The target is a cystatin domain-containing protein from Prunus: MSSLKKCFPLTSLLILFVTAASATEPPVVHRPWVLLDPNDPNVINAAKFAVLEYNKNVTSSSNKLLFQKVNWCEYAYLAGDFYGLDIAAKNESLPSPPQNYIVGVWARFFRPMKLKGFRKATKGE

The starting design is a 65-residue minibinder: QYVTFDFEEYRGFSNPSAREAYEKLMERLRRDPDDPRAVRRLWFLLQAALEDDPEVARSVLAALD

The two are predicted to dock like this:
């Protein structure tokens, strides 16, 4: 059986995608920042890395955090993939509920991920 | 109101573009933007600028325009 012959140009299907893309989106894109799905596996991986890396630097095991979830993620390309994250994490040594943290994770190709900031979120976000 | 680096007199800033990016970011943070998301994004750019890398600094400077 012979292989498919391309009698139909693939571009006709791509034209439909282009019109749909140009017609749909009202979101405000504040360059360079783009919102990503907080459940995206790459986002979750970055968030888990941030907590593990943070925990390497605490002086007492009673200050370690357990990752709970990503609340939101914004992304920018800054000579590499930069993930700006709001995450929920819990100190299991305390009775308090999980708290929210603002963290930066930076991934350059062919380099290990790097933690770039870790702080409690302020009210109003 | 002055800012002191943890670096010894810009030892971590061997790159003029990284120093420029840092100074511009601090200037905007001093104006205390009313939008918490704008402040957070400036803080992220600052974390990147502290890498003292010319390619990163150019990306940060472009993001500030």
């Amino acid at each position: 059986m012979s292989s498919l012959k391309k009698c139909f140009p693939l571009t006709s299907l791509l034209i439909l995608f282009v019109t749909a893309a140009s017609a749909t989106e009202p979101p405000v894109v504040h360059r360079p920042w783009v919102l990503l799905d907080p459940n995206d596996p790459n986002v979750i991986n970055a968030a888990k890395f941030a907590v593990l890396e943070y925990n390497k630097n605490v002086t007492s095991s009673s200050n370690k955090l357990l990752f709970q979830k990503v609340n939101w993620c914004e992304y920018a390309y800054l000579a590499g993939d930069f993930y700006g994250l709001d995450i929920a994490a819990k100190n299991e040594s305390l009775p308090s509920p999980p708290q929210n943290y603002i963290v930066g994770v930076w991934a350059r190709f062919f380099r290990p991920m790097k933690l770039k900031g870790f702080r409690k979120a302020t009210k109003g976000e | 109101q002055y800012v002191t680096f943890d670096f010894e007199e810009y030892r971590g800033f061997s790159n003029p573009s990284a120093r420029e990016a840092y100074e511009k970011l601090m200037e905007r943070l001093r104006r205390d933007p009313d939008d918490p998301r704008a402040v957070r994004r400036l803080w992220f750019l600052l974390q990147a600028a502290l890498e003292d890398d010319p390619e990163v600094a150019r990306s940060v400077l472009a993001a500030l325009d």

The site is a face of the target's strands, bearing W72, F82, G84, I102, G104 and W106 alongside the charged E74, K114 and K116. Target loops add P32, W33, L78, A79 and R108. The binder covers this surface with helices 2 and 3 and the loop between them.

All structures and binding effects here are computed, not measured. Each candidate is made from, and compared with, the best design so far, called the incumbent. Replacements are always in the binder.

Does D53W make this design a weaker binder?

Prediction: Yes, much weaker. In the binder's loop, D53 forms a salt bridge with target R108, whereas tryptophan finds no lasting partner. The binder shifts, and its E55 loses R108 while its E51 picks it up. The new pairing apparently cannot make up for those lost.

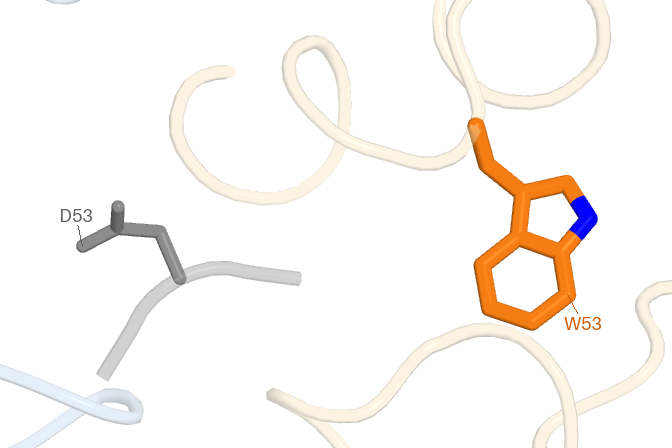
D53W, with the old binder laid onto the new pose and no target residue near enough to draw; close-ups show old side chains in gray, new ones in orange and target residues in blue. Dashes in these pictures mark polar contacts in a single prediction; the description keeps to bonds found in a majority of the models.

Does R41T damage binding to the target?

Prediction: It does, severely. R41, on binder helix 2, lies against target W33 and forms a salt bridge with target E74. Threonine is short and uncharged, so it probably does neither job, though the variant cannot be placed reliably.

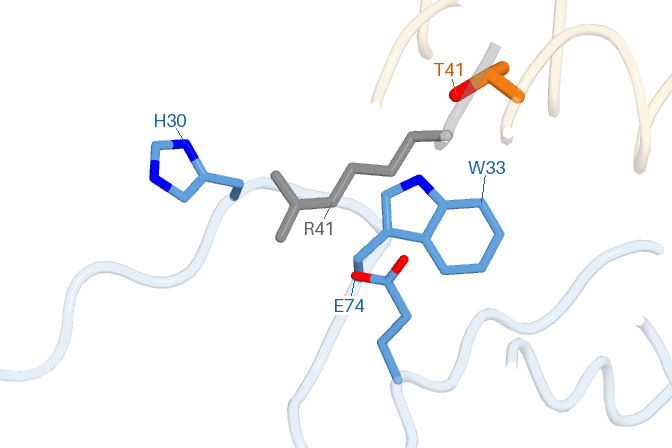
R41T laid onto the incumbent's pose, with target H30, W33 and E74.

With R41K, is binding tightened or loosened?

Prediction: Loosened greatly. Lysine keeps the salt bridge to target E74 but loses the packing against W33 and E74, and the binder moves. Charge alone seems insufficient here, and arginine's broad, flat tip may be what suits the tryptophan.

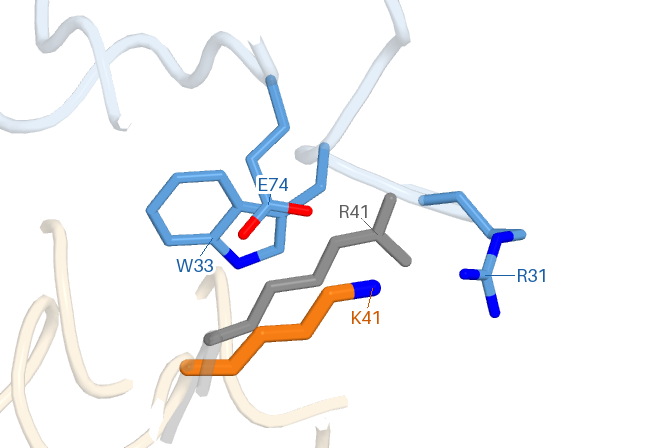
R41K, with the old binder laid onto the new pose, beside target R31, W33 and E74.

Is R40Y/E51D/V56I a weaker binder than the incumbent?

Prediction: Yes, far weaker. On helix 2, R40 meets target W72, I102 and E74, while E51 meets target W106, K114 and K116. On helix 3, V56 rests against target A79 and W106. No dependable pose emerges, and this candidate cannot separate the three effects.

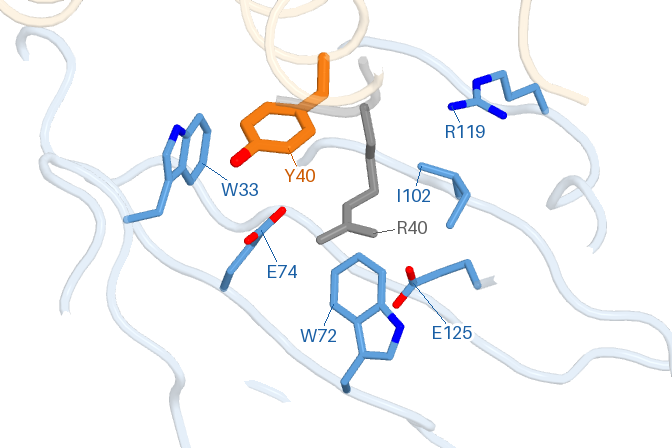
R40Y laid onto the incumbent's pose, near target W72, E74, I102 and R119.

Does binding suffer with S17L/E20Q/K24E?

Prediction: It doesn't; binding is about the same. All three positions lie on binder helix 1 and make no sustained contact with the target before or after, which likely explains the tolerance. The starting design remains the incumbent.

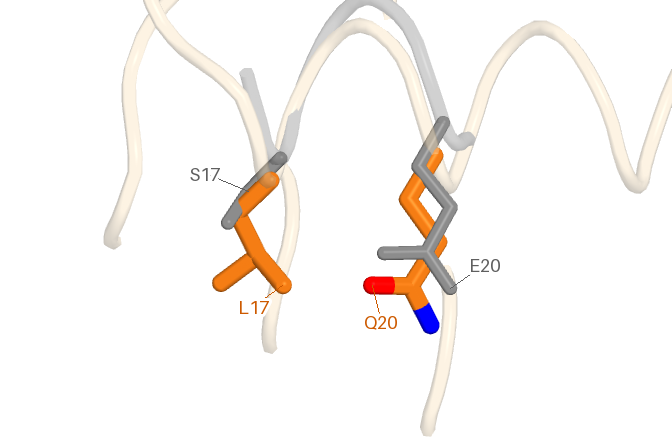
S17L and E20Q, with no target residue close enough to draw.

Does A63M tighten or loosen binding?

Prediction: It tightens it. Near the end of helix 3, alanine touches target P32, while methionine reaches target W33, A76 and L78. The longer, flexible side chain plausibly covers a hydrophobic patch that alanine cannot reach. A63M is carried forward.

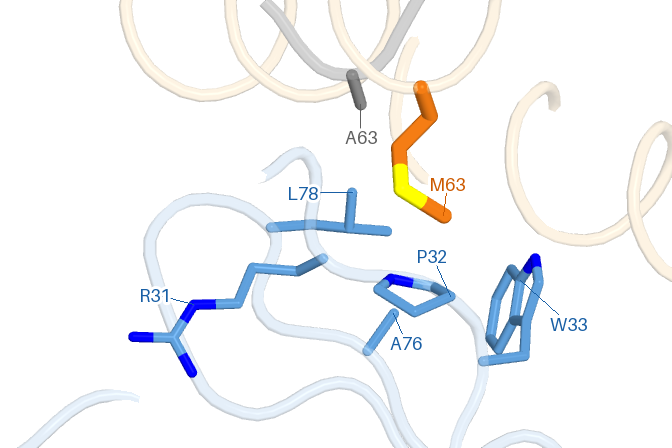
A63M among target R31, P32, W33, A76 and L78.

Might P36E weaken binding?

Prediction: Yes, greatly. P36, early in helix 2, sits against target G124. Glutamate only grazes the target's tail, T122 to E125, and the pose changes. Losing proline's rigidity or placing an acid near target E125 could be responsible.

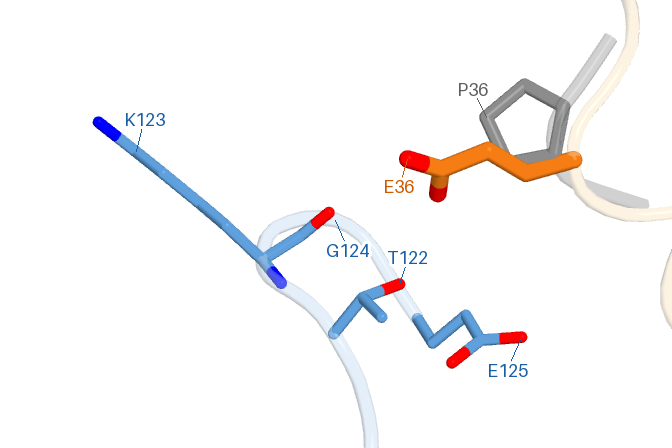
P36E beside target T122, K123, G124 and E125.

Is binding damaged by A48R?

Prediction: It is, badly. The small A48 on helix 2 fits against target F82. With arginine the binder's placement becomes uncertain, suggesting that a long, charged side chain has no room beside this ring.

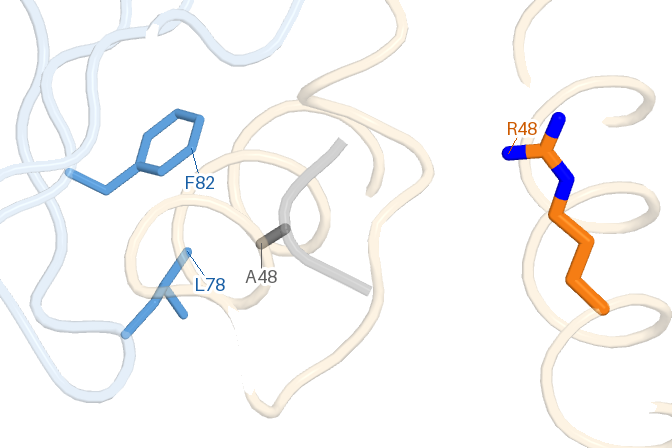
A48R laid onto the incumbent's pose, with target L78 and F82.

With R40Y alone, is binding tighter or looser?

Prediction: Much looser, and the pose is unreliable. Arginine lies along target W72 and I102 while pairing with target E74. Tyrosine offers a packing surface but no positive charge, a likely cause of the loss. This replacement could by itself account for the result of R40Y/E51D/V56I.

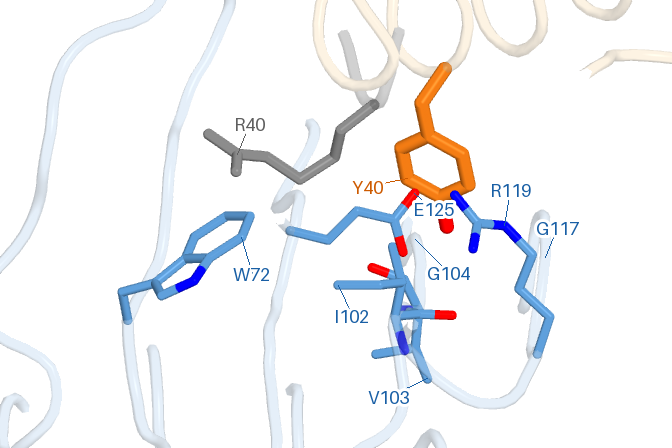
R40Y with target residues including W72, I102, R119 and E125.

Does E51W make for a weaker binder?

Prediction: Yes, a far weaker one. Tryptophan contacts target F82, W106 and K116 but gives up glutamate's salt bridges to target K114 and K116. Aromatic packing appears a poor substitute for an acid facing these lysines.

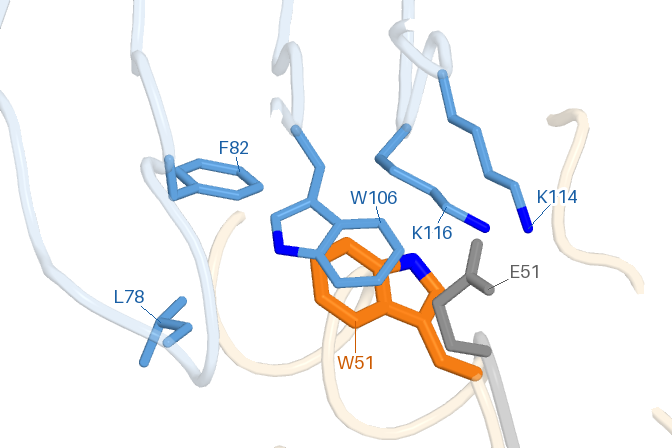
E51W among target L78, F82, W106, K114 and K116.

Does P36I/R41V/A62L harm binding?

Prediction: It does; binding suffers heavily, with no trustworthy pose. Binder A62, on helix 3, has no regular partner to lose, but P36 meets target G124 and R41 holds target W33 and E74. Earlier results make R41V a strong suspect, although it is not isolated here.

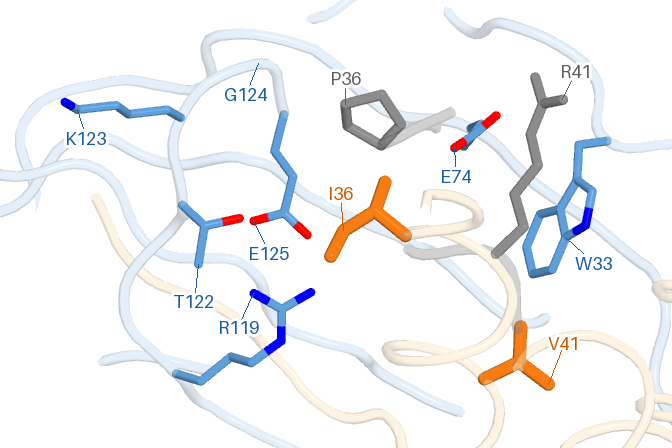
P36I and R41V laid onto the incumbent's pose, near target W33, E74 and G124.

Is binding tightened or loosened by Q1H/R41S/S59Y?

Prediction: Loosened sharply. In the incumbent, Q1 at the chain's start only brushes target Y54, and S59 on helix 3 touches target L78. The new contacts cannot be read with confidence. Losing R41 again may be enough, though a bulky tyrosine could add to the cost.

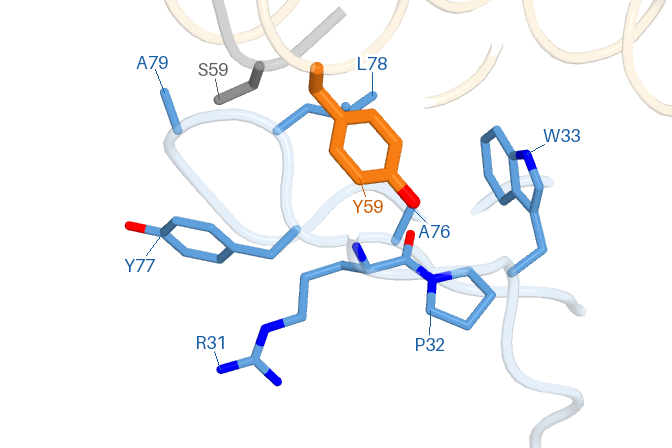
S59Y laid onto the incumbent's pose, near target W33, Y77, L78 and A79.

Would E20M/L45Y/A62I give a weaker binder?

Prediction: Not weaker, just about equivalent. Binder positions 20 and 62 stay out of steady contact. On helix 2, Y45 retains leucine's packing with target W33 and L78 and adds a hydrogen bond to W33. Losses elsewhere, including binder M63's contact with W33, may offset that gain. These replacements are not kept.

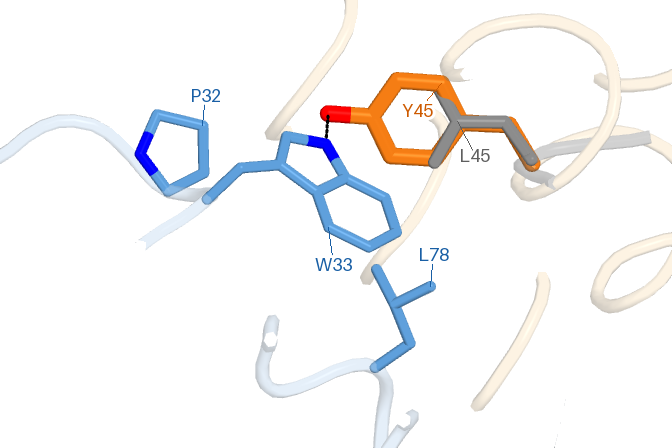
L45Y beside target P32, W33 and L78.

Does D53P damage binding?

Prediction: It does; binding suffers. The salt bridge to target R108 disappears, proline merely skims target W106, and the binder shifts. Both replacements tried at this loop position remove its charge, so the acid probably matters.

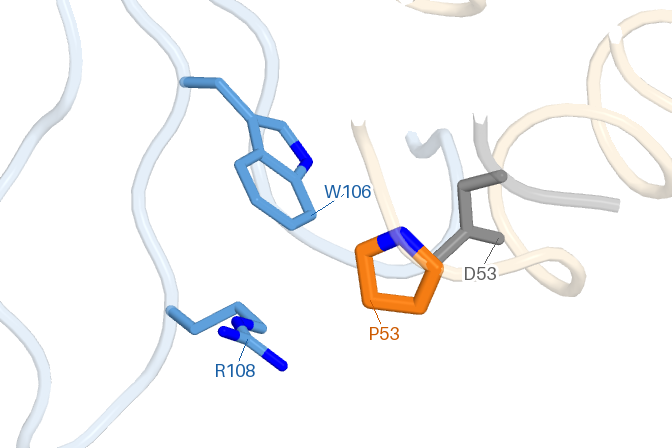
D53P with target W106 and R108.

With P36R/E51D/M63Q, does binding tighten or loosen?

Prediction: It loosens. In an altered pose, R36 still touches target G124, and D51 retains the salt bridges to target K114 and K116 but no longer packs against them. Q63 trades methionine's hydrophobic contacts for a hydrogen bond to the backbone of target R31. Reduced packing is a plausible cause, but no single replacement can be blamed.

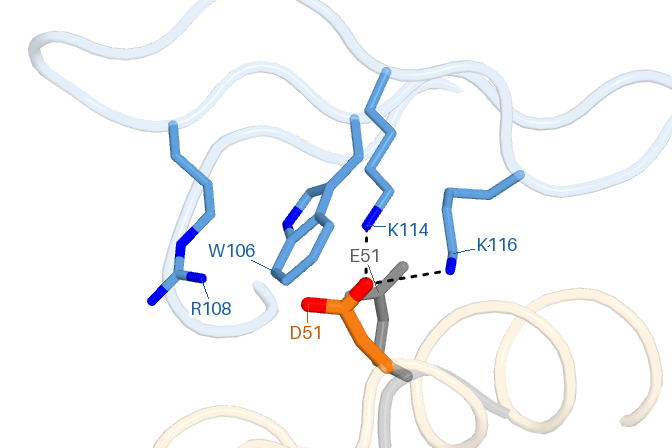
E51D with target W106, R108, K114 and K116.

Does Y2L/R40F/Q47Y leave the binder weaker?

Prediction: Yes, much weaker. In the incumbent, loop residue Y2 lies against target Y101, R119 and K120, and Q47 on helix 2 meets target K116 and G117. The variant has no reliable pose. Like tyrosine, F40 cannot form a salt bridge with target E74, though the other replacements may also contribute.

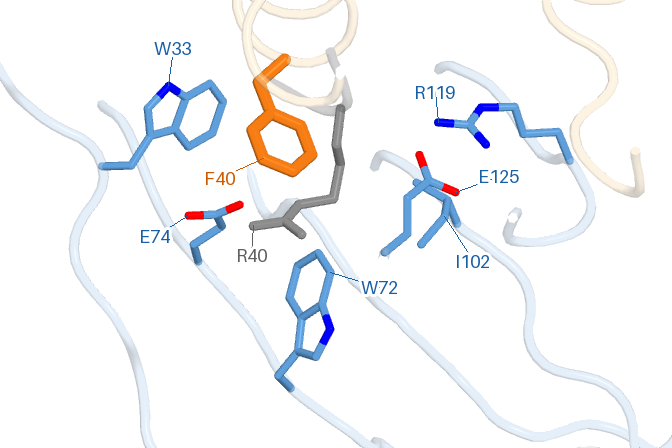
R40F laid onto the incumbent's pose, near target W72, E74, I102 and R119.

Does S17V/A18T/V60A damage binding?

Prediction: It doesn't; binding improves. Positions 17 and 18 on helix 1 have no lasting target contact, and position 60 on helix 3 only brushes target L78 either way. The pose shifts, and binder E51 and E55 lose packing with target K116 and A79, respectively. The contacts do not explain the gain. All three replacements are carried forward.

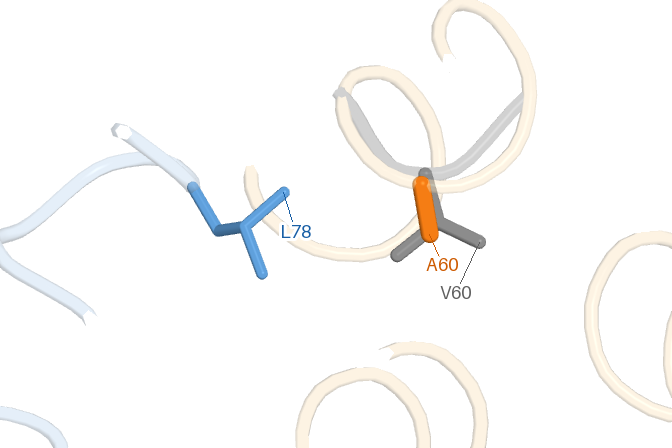
V60A beside target L78.

The best design overall, predicted to bind better than the start, carries S17V/A18T/V60A/A63M: QYVTFDFEEYRGFSNPVTREAYEKLMERLRRDPDDPRAVRRLWFLLQAALEDDPEVARSALAMLD

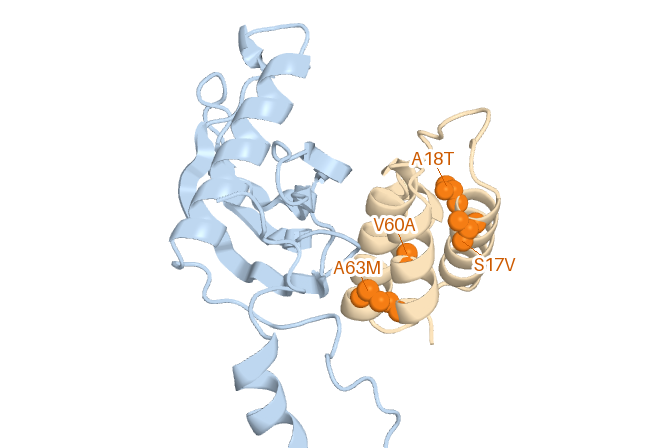
The final complex, with the target pale blue, the binder pale orange and side chains that differ from the start as orange spheres.

The predictions favor a binder whose helix 2 carries the interface. They prefer arginine at 40 and 41, each combining a salt bridge to target E74 with packing against a target tryptophan. Binder W43, F44 and L45 supply large hydrophobic surfaces for target I102, F82, W33 and L78, although the first two are never varied and tyrosine appears tolerable at 45.

Around this core, they favor proline at 36, a small residue at 48 against target F82, glutamate at 51 for target K114 and K116, and aspartate at 53 for target R108. On helix 3, methionine at 63, reaching target W33, A76 and L78, is the one predicted gain traceable to a single replacement. Helix 1 accepts changes at the positions tried.

The predictions argue against replacing either arginine, even with lysine at 41, putting glutamate at 36 or a long charged residue at 48, and trading salt bridges for aromatic bulk.